Engineer: Which surface does our minibinder cover? The target is a toxin-activating lysine-acyltransferase from Methylobacterium, possibly just one domain of it.

Target sequence: MIETMADAAISSDLKLVQLPDANTAVGLAVRFMSGRTAYAELPFGSWSSAICNQVGRGHYAFVTDNTDKVVGYAGWAMTPEAKAEAWADQGVELSDAECREGDCLIMNTWIADTPAVHRFLVDAVRAGARDKKTIYFRRVYDDGRRRVVRIAVNEFVTGHLERNVEAALSAATQDAPLYNH

Starting binder: SFEEKKELFLAALEVFELNVKELVRFIKEGGGGKMDEEDLWDVEMLYSAVVESFEVVLEKFEEALEKFIEES

In silico complex, binder last:
């Protein structure tokens, strides 16, 4: 995913970066976040353990500018649709084990210092999530209210249908796709 | 075949519809209060998904039409 994101998100001023050392990446992420109001008011153990898990799974990226300054961070999870919907609709928290694989992408952490960094990350995630069914974002406001954003991924739906229809037409018809449910 | 292209077109329409509904729902849920900058970023993201999914609708329509003409 990260390599696809980096290949697709082209900018002369911005780059996606993962660090070779996980402990260094966690330290950099904590340093980047700890001065921000949104994180300073949250329990450190809660958001720092999420960062540790994201980094440990390789489900993260920094954004650096052309002076190698960190100007953004994205952290994510991959999970089956049922768990992604439970997270979205019911606020069910996912364990680290539940975040490793699945057809859905949850953007747990999203920090962009400028609109240009934001657009760069959006382009990267869109390219990196081509094999995902749905991308989820969740906003938590100062009053505790939560809002969820769902984006349906066109390439996942189209690709799935193409494979199933062509396979059924060229092979025995023991399981007609979608008609025997 | 035309039938295969028709199914792909209908699937692209469904993705477009889902993204439009999500954009509308997001805006309506925020309609009682002033949008902050991050709300506007979310709206921009949803709008981009709507635009991109509609571009695929157009692409799949053209492919289905081309196949229909070939098979007629």
């Amino acid at each position: 995913m990260i390599e696809t994101m980096a290949d697709a998100a082209i900018s002369s001023d911005l780059k996606l970066v993962q660090l070779p050392d996980a402990n260094t990446a966690v330290g950099l992420a904590v340093r980047f976040m700890s001065g921000r109001t949104a994180y300073a008011e949250l329990p450190f153990g809660s958001w720092s353990s999420a960062i540790c898990n994201q980094v440990g799974r390789g489900h993260y990226a920094f954004v650096t500018d052309n002076t190698d300054k960190v100007v953004g961070y994205a952290g994510w999870a991959m999970t089956p649709e049922a768990k992604a919907e439970a997270w979205a609709d019911q606020g069910v928290e996912l364990s680290d084990a539940e975040c490793r694989e699945g057809d859905c992408l949850i953007m747990n952490t999203w920090i962009a210092d400028t609109p240009a960094v934001h657009r760069f990350l959006v382009d990267a995630v869109r390219a990196g999530a081509r094999d995902k069914k749905t991308i989820y974002f969740r906003r938590v406001y100062d009053d505790g209210r939560r809002r969820v954003v769902r984006i349906a991924v066109n390439e996942f739906v189209t690709g799935h249908l193409e494979r199933n229809v062509e396979a059924a037409l060229s092979a025995a018809t023991q399981d007609a796709p979608l008609y025997n449910h | 075949s035309f039938e295969e292209k028709k199914e792909l077109f209908l699937a692209a329409l469904e993705v477009f519809e889902l993204n439009v509904k999500e954009l509308v729902r997001f805006i309506k849920e925020g309609g009682g209060g002033k949008m902050d900058e991050e709300d506007l970023w979310d709206v921009e993201m949803l709008y981009s998904a709507v635009v991109e999914s509609f571009e695929v609708v157009l692409e799949k329509f053209e492919e289905a039409l081309e196949k229909f003409i070939e098979e007629s």

Analyst: It covers a patch of strands and neighboring helices, where arginines surround nonpolar residues such as the target's Phe137, Val149 and Ile151. Two binder helices and their connecting loop lie across it. All structures and binding effects here come from computer models, not measurements.

Engineer: Real talk, is E52I bad news for binding?

Analyst: No, good news: predicted binding rises. On the binder's second helix, Glu52 forms a salt bridge with the target's Arg126. Isoleucine gives that up but still rests against the arginine, while binder Ser48 gains a hydrogen bond to it. Arginine's hydrocarbon stem may suit a nonpolar neighbor. E52I joins the baseline, our best design so far.

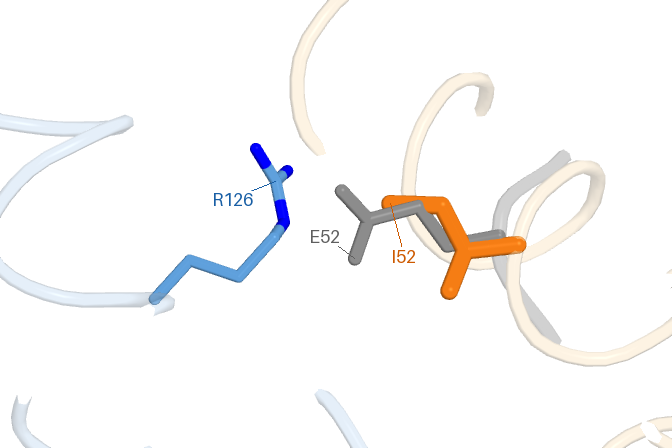
E52I beside target Arg126, with the old side chain gray, the new one orange and target residues blue. In every panel, a dashed line is a polar contact in that particular model; a bond that most other predictions lack is treated as absent in the text.

Engineer: Is the R25M variant worth pursuing?

Analyst: No, it is predicted to bind worse. Arg25, on the binder's first helix, hydrogen-bonds to the backbone of target Val148, despite the like charge of target Arg150 nearby. Methionine makes no lasting contact, so losing that bond probably outweighs any relief from repulsion.

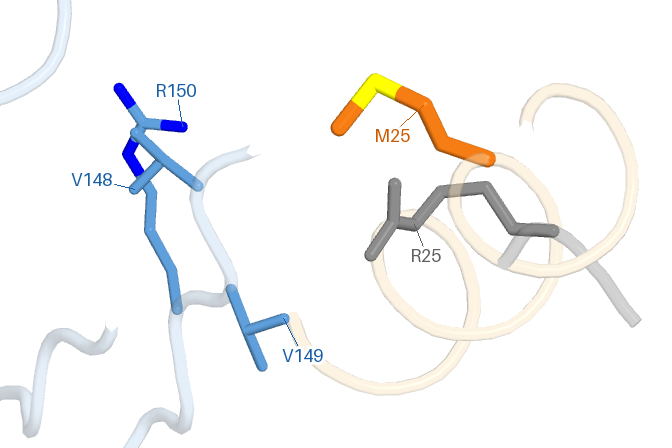
R25M with target Val148, Val149 and Arg150.

Engineer: What does V15A do to the strength of the complex?

Analyst: It weakens it in the model. The binder's first-helix Val15 nestles against target Ala152, Asn154 and Val157. Alanine only grazes the first two, probably too short to fill the space.

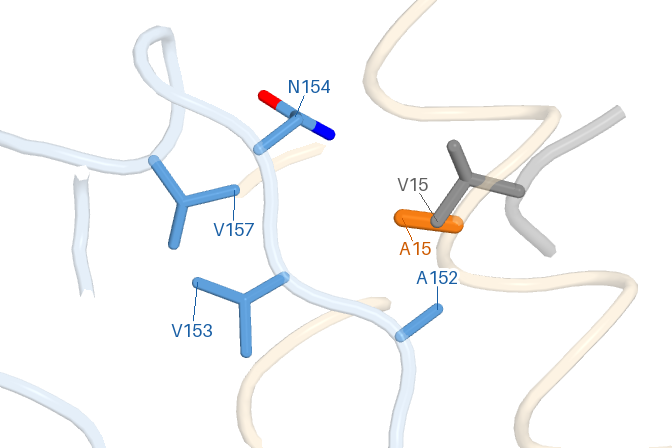
V15A with target Ala152, Val153, Asn154 and Val157.

Engineer: Is D39N bad news for binding?

Analyst: Yes, predicted binding suffers badly. Asp39, on the binder's second helix, forms salt bridges with target Arg139 and Arg147 and a hydrogen bond with Tyr141. Asparagine is similar in size but neutral, which suggests the charge matters. This variant has no reliable modelled placement, so its contacts are unknown.

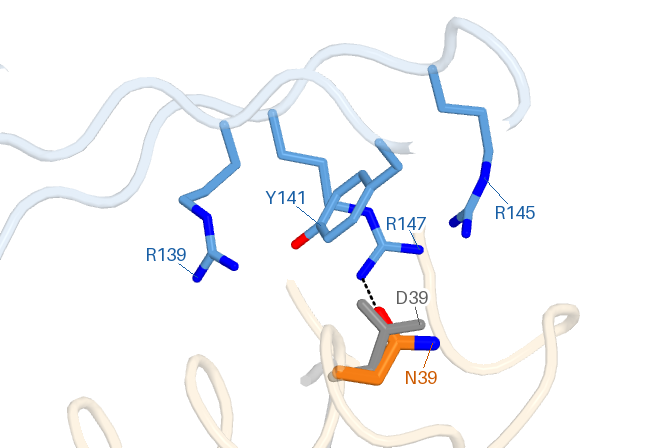
D39N with target Arg139, Tyr141, Arg145 and Arg147.

Engineer: Is E29Y worth pursuing?

Analyst: No, the model has it binding worse. Glu29, late in the binder's first helix, pairs with target Arg147. Tyrosine finds no stable partner, and binder Phe26 loses its backbone hydrogen bond to that arginine. The acid may help hold Arg147 in position.

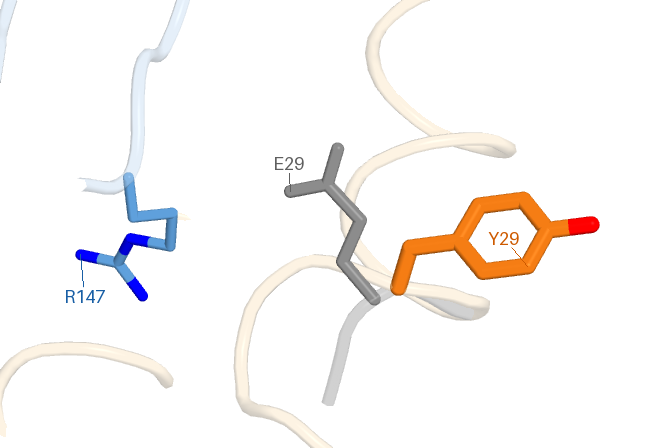
E29Y beside target Arg147.

Engineer: How does L8E affect the complex?

Analyst: It is predicted to strengthen it. Leu8, early in the binder's first helix, lies against target Thr158 and Glu162, whereas glutamate touches Phe156. Binder Val15, Met45 and Ile52 gain contacts with target Val153, Val149 and Leu161, respectively, though Val15 leaves Val157. The benefit may come from that resettling, as the contacts show no clear role for the new charge. The baseline now carries E52I and L8E.

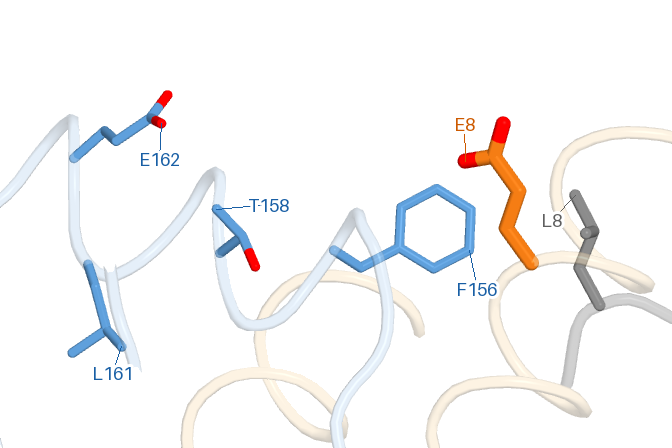
L8E with target Phe156, Thr158, Leu161 and Glu162.

Engineer: On this baseline, is D39N bad news?

Analyst: Yes, predicted binding again drops sharply. Asparagine loses both salt bridges and only brushes target Tyr141. Binder Asp36 and Glu38 also lose contacts with target Arg139, suggesting that these acids work as a cluster.

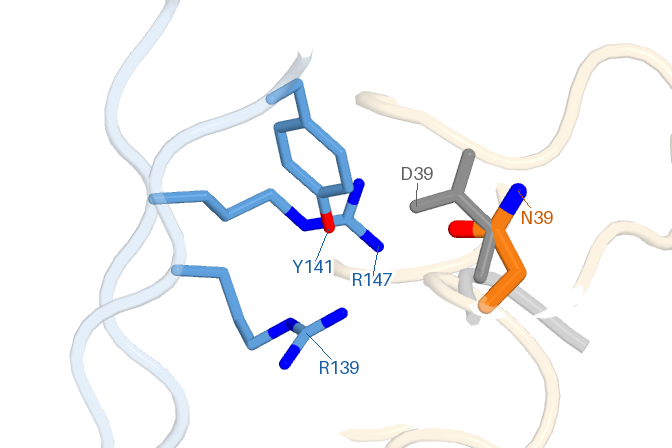
D39N with target Arg139, Tyr141 and Arg147.

Engineer: Is E59Q worth pursuing?

Analyst: No, it is expected to bind worse. In this baseline, Glu59 on the binder's second helix hydrogen-bonds to target His160 and forms a salt bridge with Arg163. Neutral glutamine keeps neither and just skims target Val157. The binder also shifts, perhaps because that tether is gone.

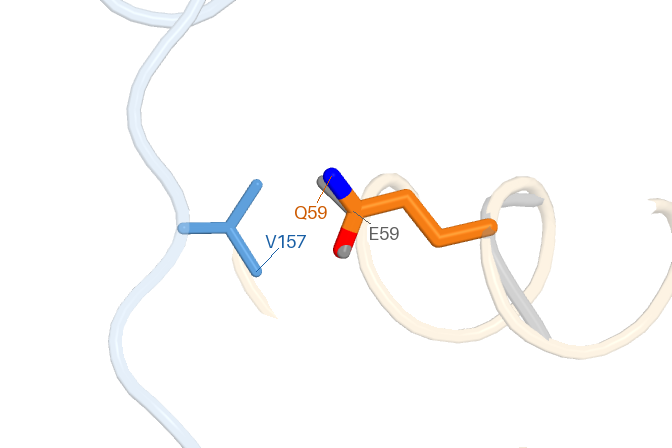
E59Q near target Val157, with the old binder overlaid on the new pose.

Engineer: What does E44V do to the strength of the complex?

Analyst: It weakens it greatly in the prediction. The binder's second-helix Glu44 pairs with target Arg119, while short, uncharged valine holds nothing, and the binder moves. The lost salt bridge is a likely cause, and valine's poor fit to helices may contribute.

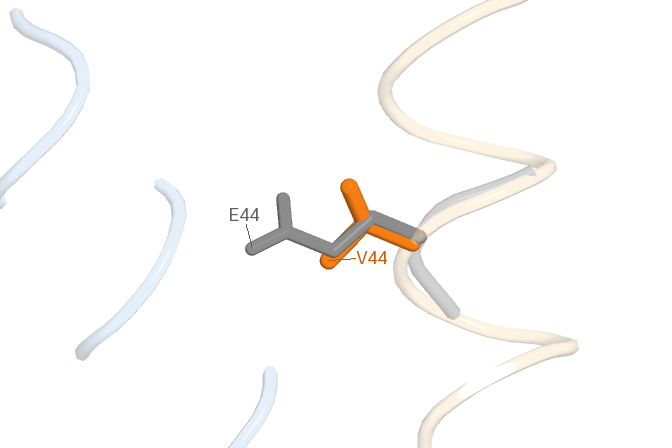
E44V, with the old binder overlaid on the new pose and no target residue near enough to draw.

Engineer: Is L46Q bad news for binding?

Analyst: Yes, computed binding falls steeply. Leu46, on the binder's second helix, sits against target Val149. The glutamine variant cannot be placed with confidence, so I can only infer that a polar amide is costly to bury there.

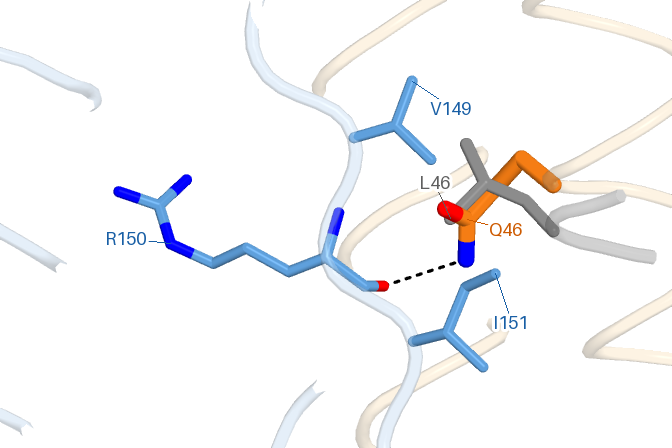
L46Q with target Val149, Arg150 and Ile151.

Engineer: Is the D36G variant worth pursuing?

Analyst: No, it is predicted to bind much worse. Asp36, in the binder's loop, forms a salt bridge with target Arg139. Glycine has no side chain to offer, and binder Asp39 loses its bridge to that arginine too. A floppier loop may add to the cost.

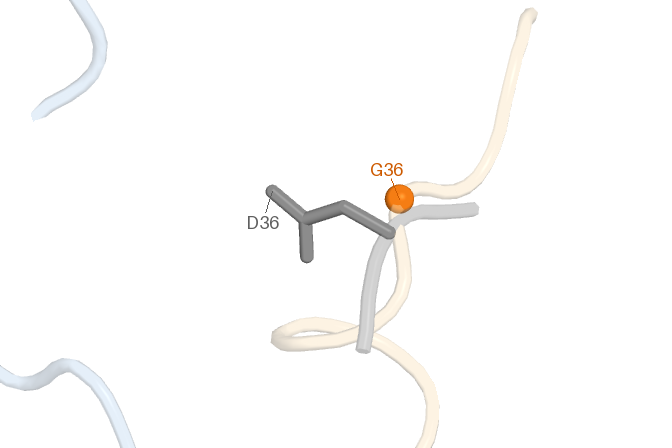
D36G, with the old binder overlaid on the new pose and no target residue near enough to draw.

Engineer: What does V15A do to the complex on the current baseline?

Analyst: It weakens the modelled complex again. Binder Val15 now meets target Ala152, Val153 and Asn154, while alanine scarcely reaches Ala152 and Asn154. Both rounds suggest that valine's extra bulk is useful.

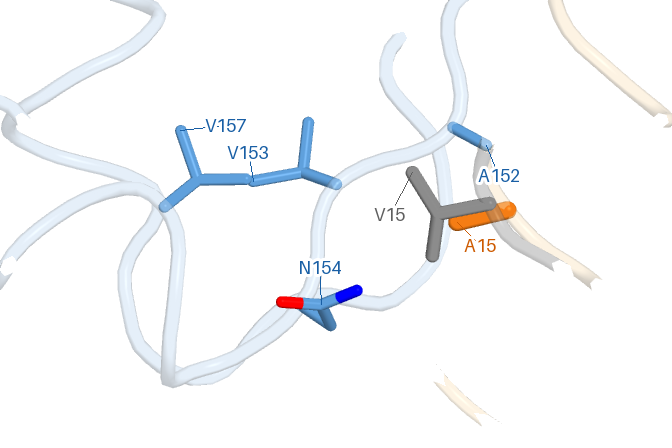
V15A with target Ala152, Val153, Asn154 and Val157.

Engineer: Is D42W bad news for binding?

Analyst: No, very good news: predicted binding rises greatly. Asp42, on the binder's second helix, pairs with target Arg139 and touches Val149. Tryptophan surrenders the salt bridge but spreads across target Trp110, His118, Phe137, Arg138, Arg139 and Val149. Binder Trp41 and Glu22 also gain backbone-mediated hydrogen bonds with target His118 and Arg150, respectively. The broad ring seems to fill an aromatic-lined space that aspartate leaves open. D42W joins E52I and L8E in the baseline.

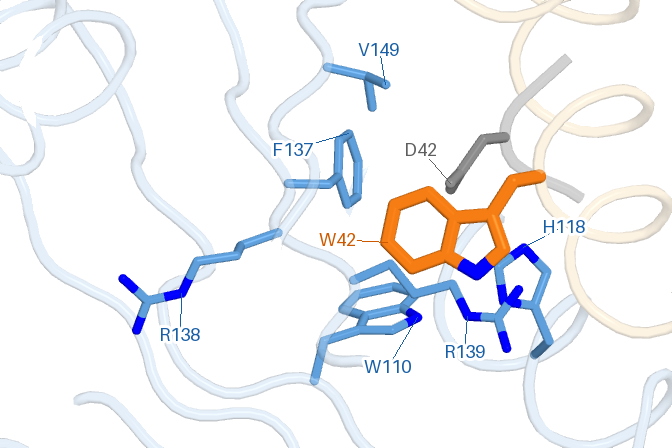
D42W with target Trp110, His118, Phe137, Arg138, Arg139 and Val149.

Engineer: Is W42F worth pursuing?

Analyst: No, it binds worse in the model. Phenylalanine keeps target Phe137, Arg139 and Val149 but misses Trp110, His118 and Arg138, and both new hydrogen bonds disappear. Tryptophan's greater reach appears to matter.

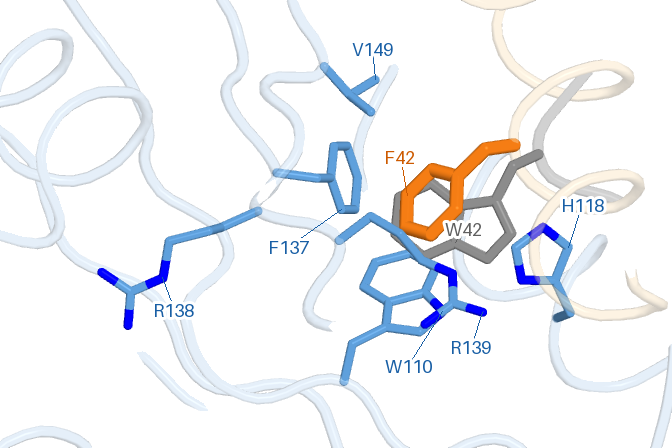
W42F with target Trp110, His118, Phe137, Arg138, Arg139 and Val149.

Engineer: What does D39E do to the strength of the complex?

Analyst: It is predicted to weaken it severely. Binder Asp39 now pairs only with target Arg139. The longer glutamate keeps the hydrogen bond to target Tyr141 but switches to Arg147, and binder Trp42 loses target Trp110 and His118. Taken with D39N, this suggests the position needs both aspartate's charge and its length.

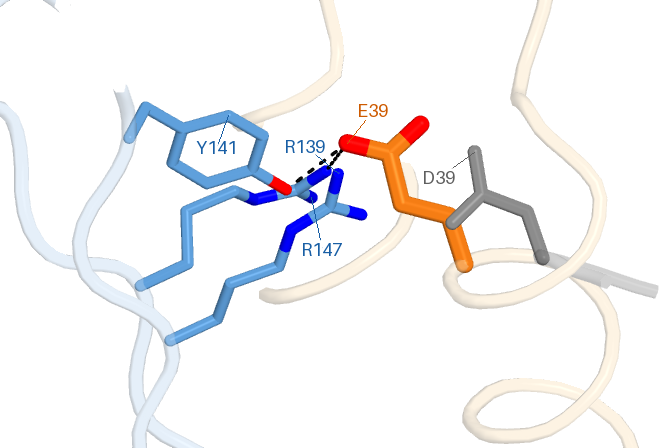
D39E with target Arg139, Tyr141 and Arg147.

Engineer: Is V56A bad news for binding?

Analyst: No, the prediction is neutral. Val56, on the binder's second helix, touches target Asn154, and so does alanine, so the extra bulk seems dispensable. The baseline keeps valine.

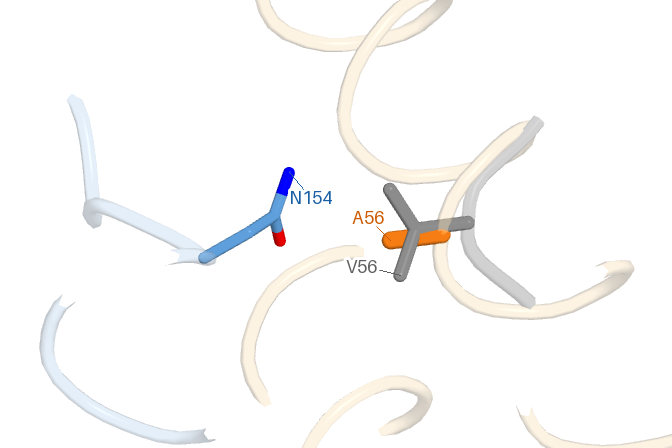
V56A beside target Asn154.

Engineer: Is R25W worth pursuing?

Analyst: Not for binding, which is predicted to stay about the same. In this baseline, binder Arg25 sits near target Arg150 without its earlier hydrogen bond to Val148, and tryptophan merely grazes target Arg147. Unlike in the R25M round, there is no bond to lose, which may explain the difference. Arginine stays.

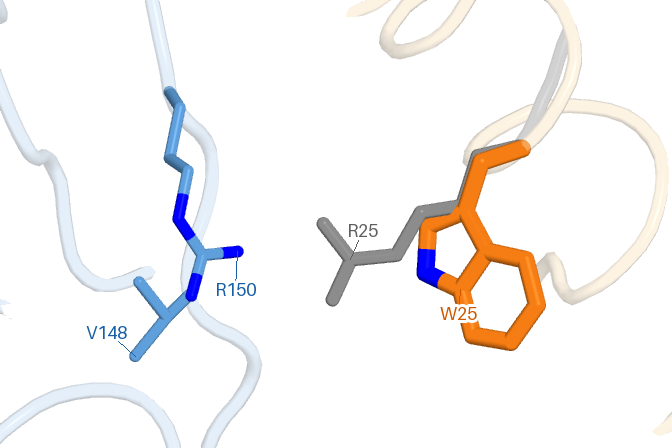
R25W with target Val148 and Arg150.

Engineer: Which design comes out best overall?

Analyst: The one with the replacements L8E, D42W and E52I. It is predicted to bind far better than the start, with a confidently modelled interface.

Final binder: SFEEKKEEFLAALEVFELNVKELVRFIKEGGGGKMDEEDLWWVEMLYSAVVISFEVVLEKFEEALEKFIEES

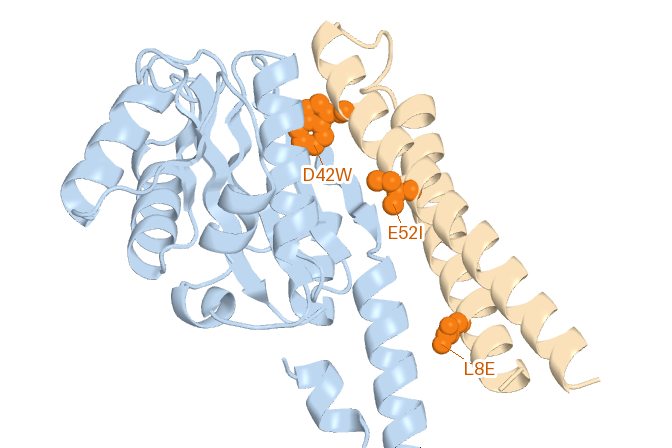
The final complex, with the target pale blue, the binder pale orange and side chains that differ from the start as orange spheres.

Engineer: So what does this target want from a binder?

Analyst: The predictions favor a well-filled nonpolar center. That means tryptophan at binder position 42, reaching target Trp110, His118 and Phe137, leucine at 46 against Val149, and valine at 15 against Ala152. Isoleucine at 52 suits target Arg126. Binder Trp41, Met45, Asn19 and Glu22 also make contacts, though no round tests them.

Around that center, they favor acids: binder Asp36 and Asp39 at target Arg139, and Glu44 at target Arg119. Binder Glu29 and Glu59 seem useful on earlier baselines but make no steady contact in the final model. Glutamate is preferred to leucine at 8 for unclear reasons, since it ends up near the like charge of target Glu162. Binder position 56 tolerates alanine, and 25 tolerates tryptophan on the final baseline.

The predictions argue against shrinking binder Val15 or Trp42, making Leu46 polar, removing the charge at 36, 39 or 44, or lengthening Asp39. Still, a salt bridge can be worth trading when, as at 42 and 52, a nonpolar side chain keeps contact with the target.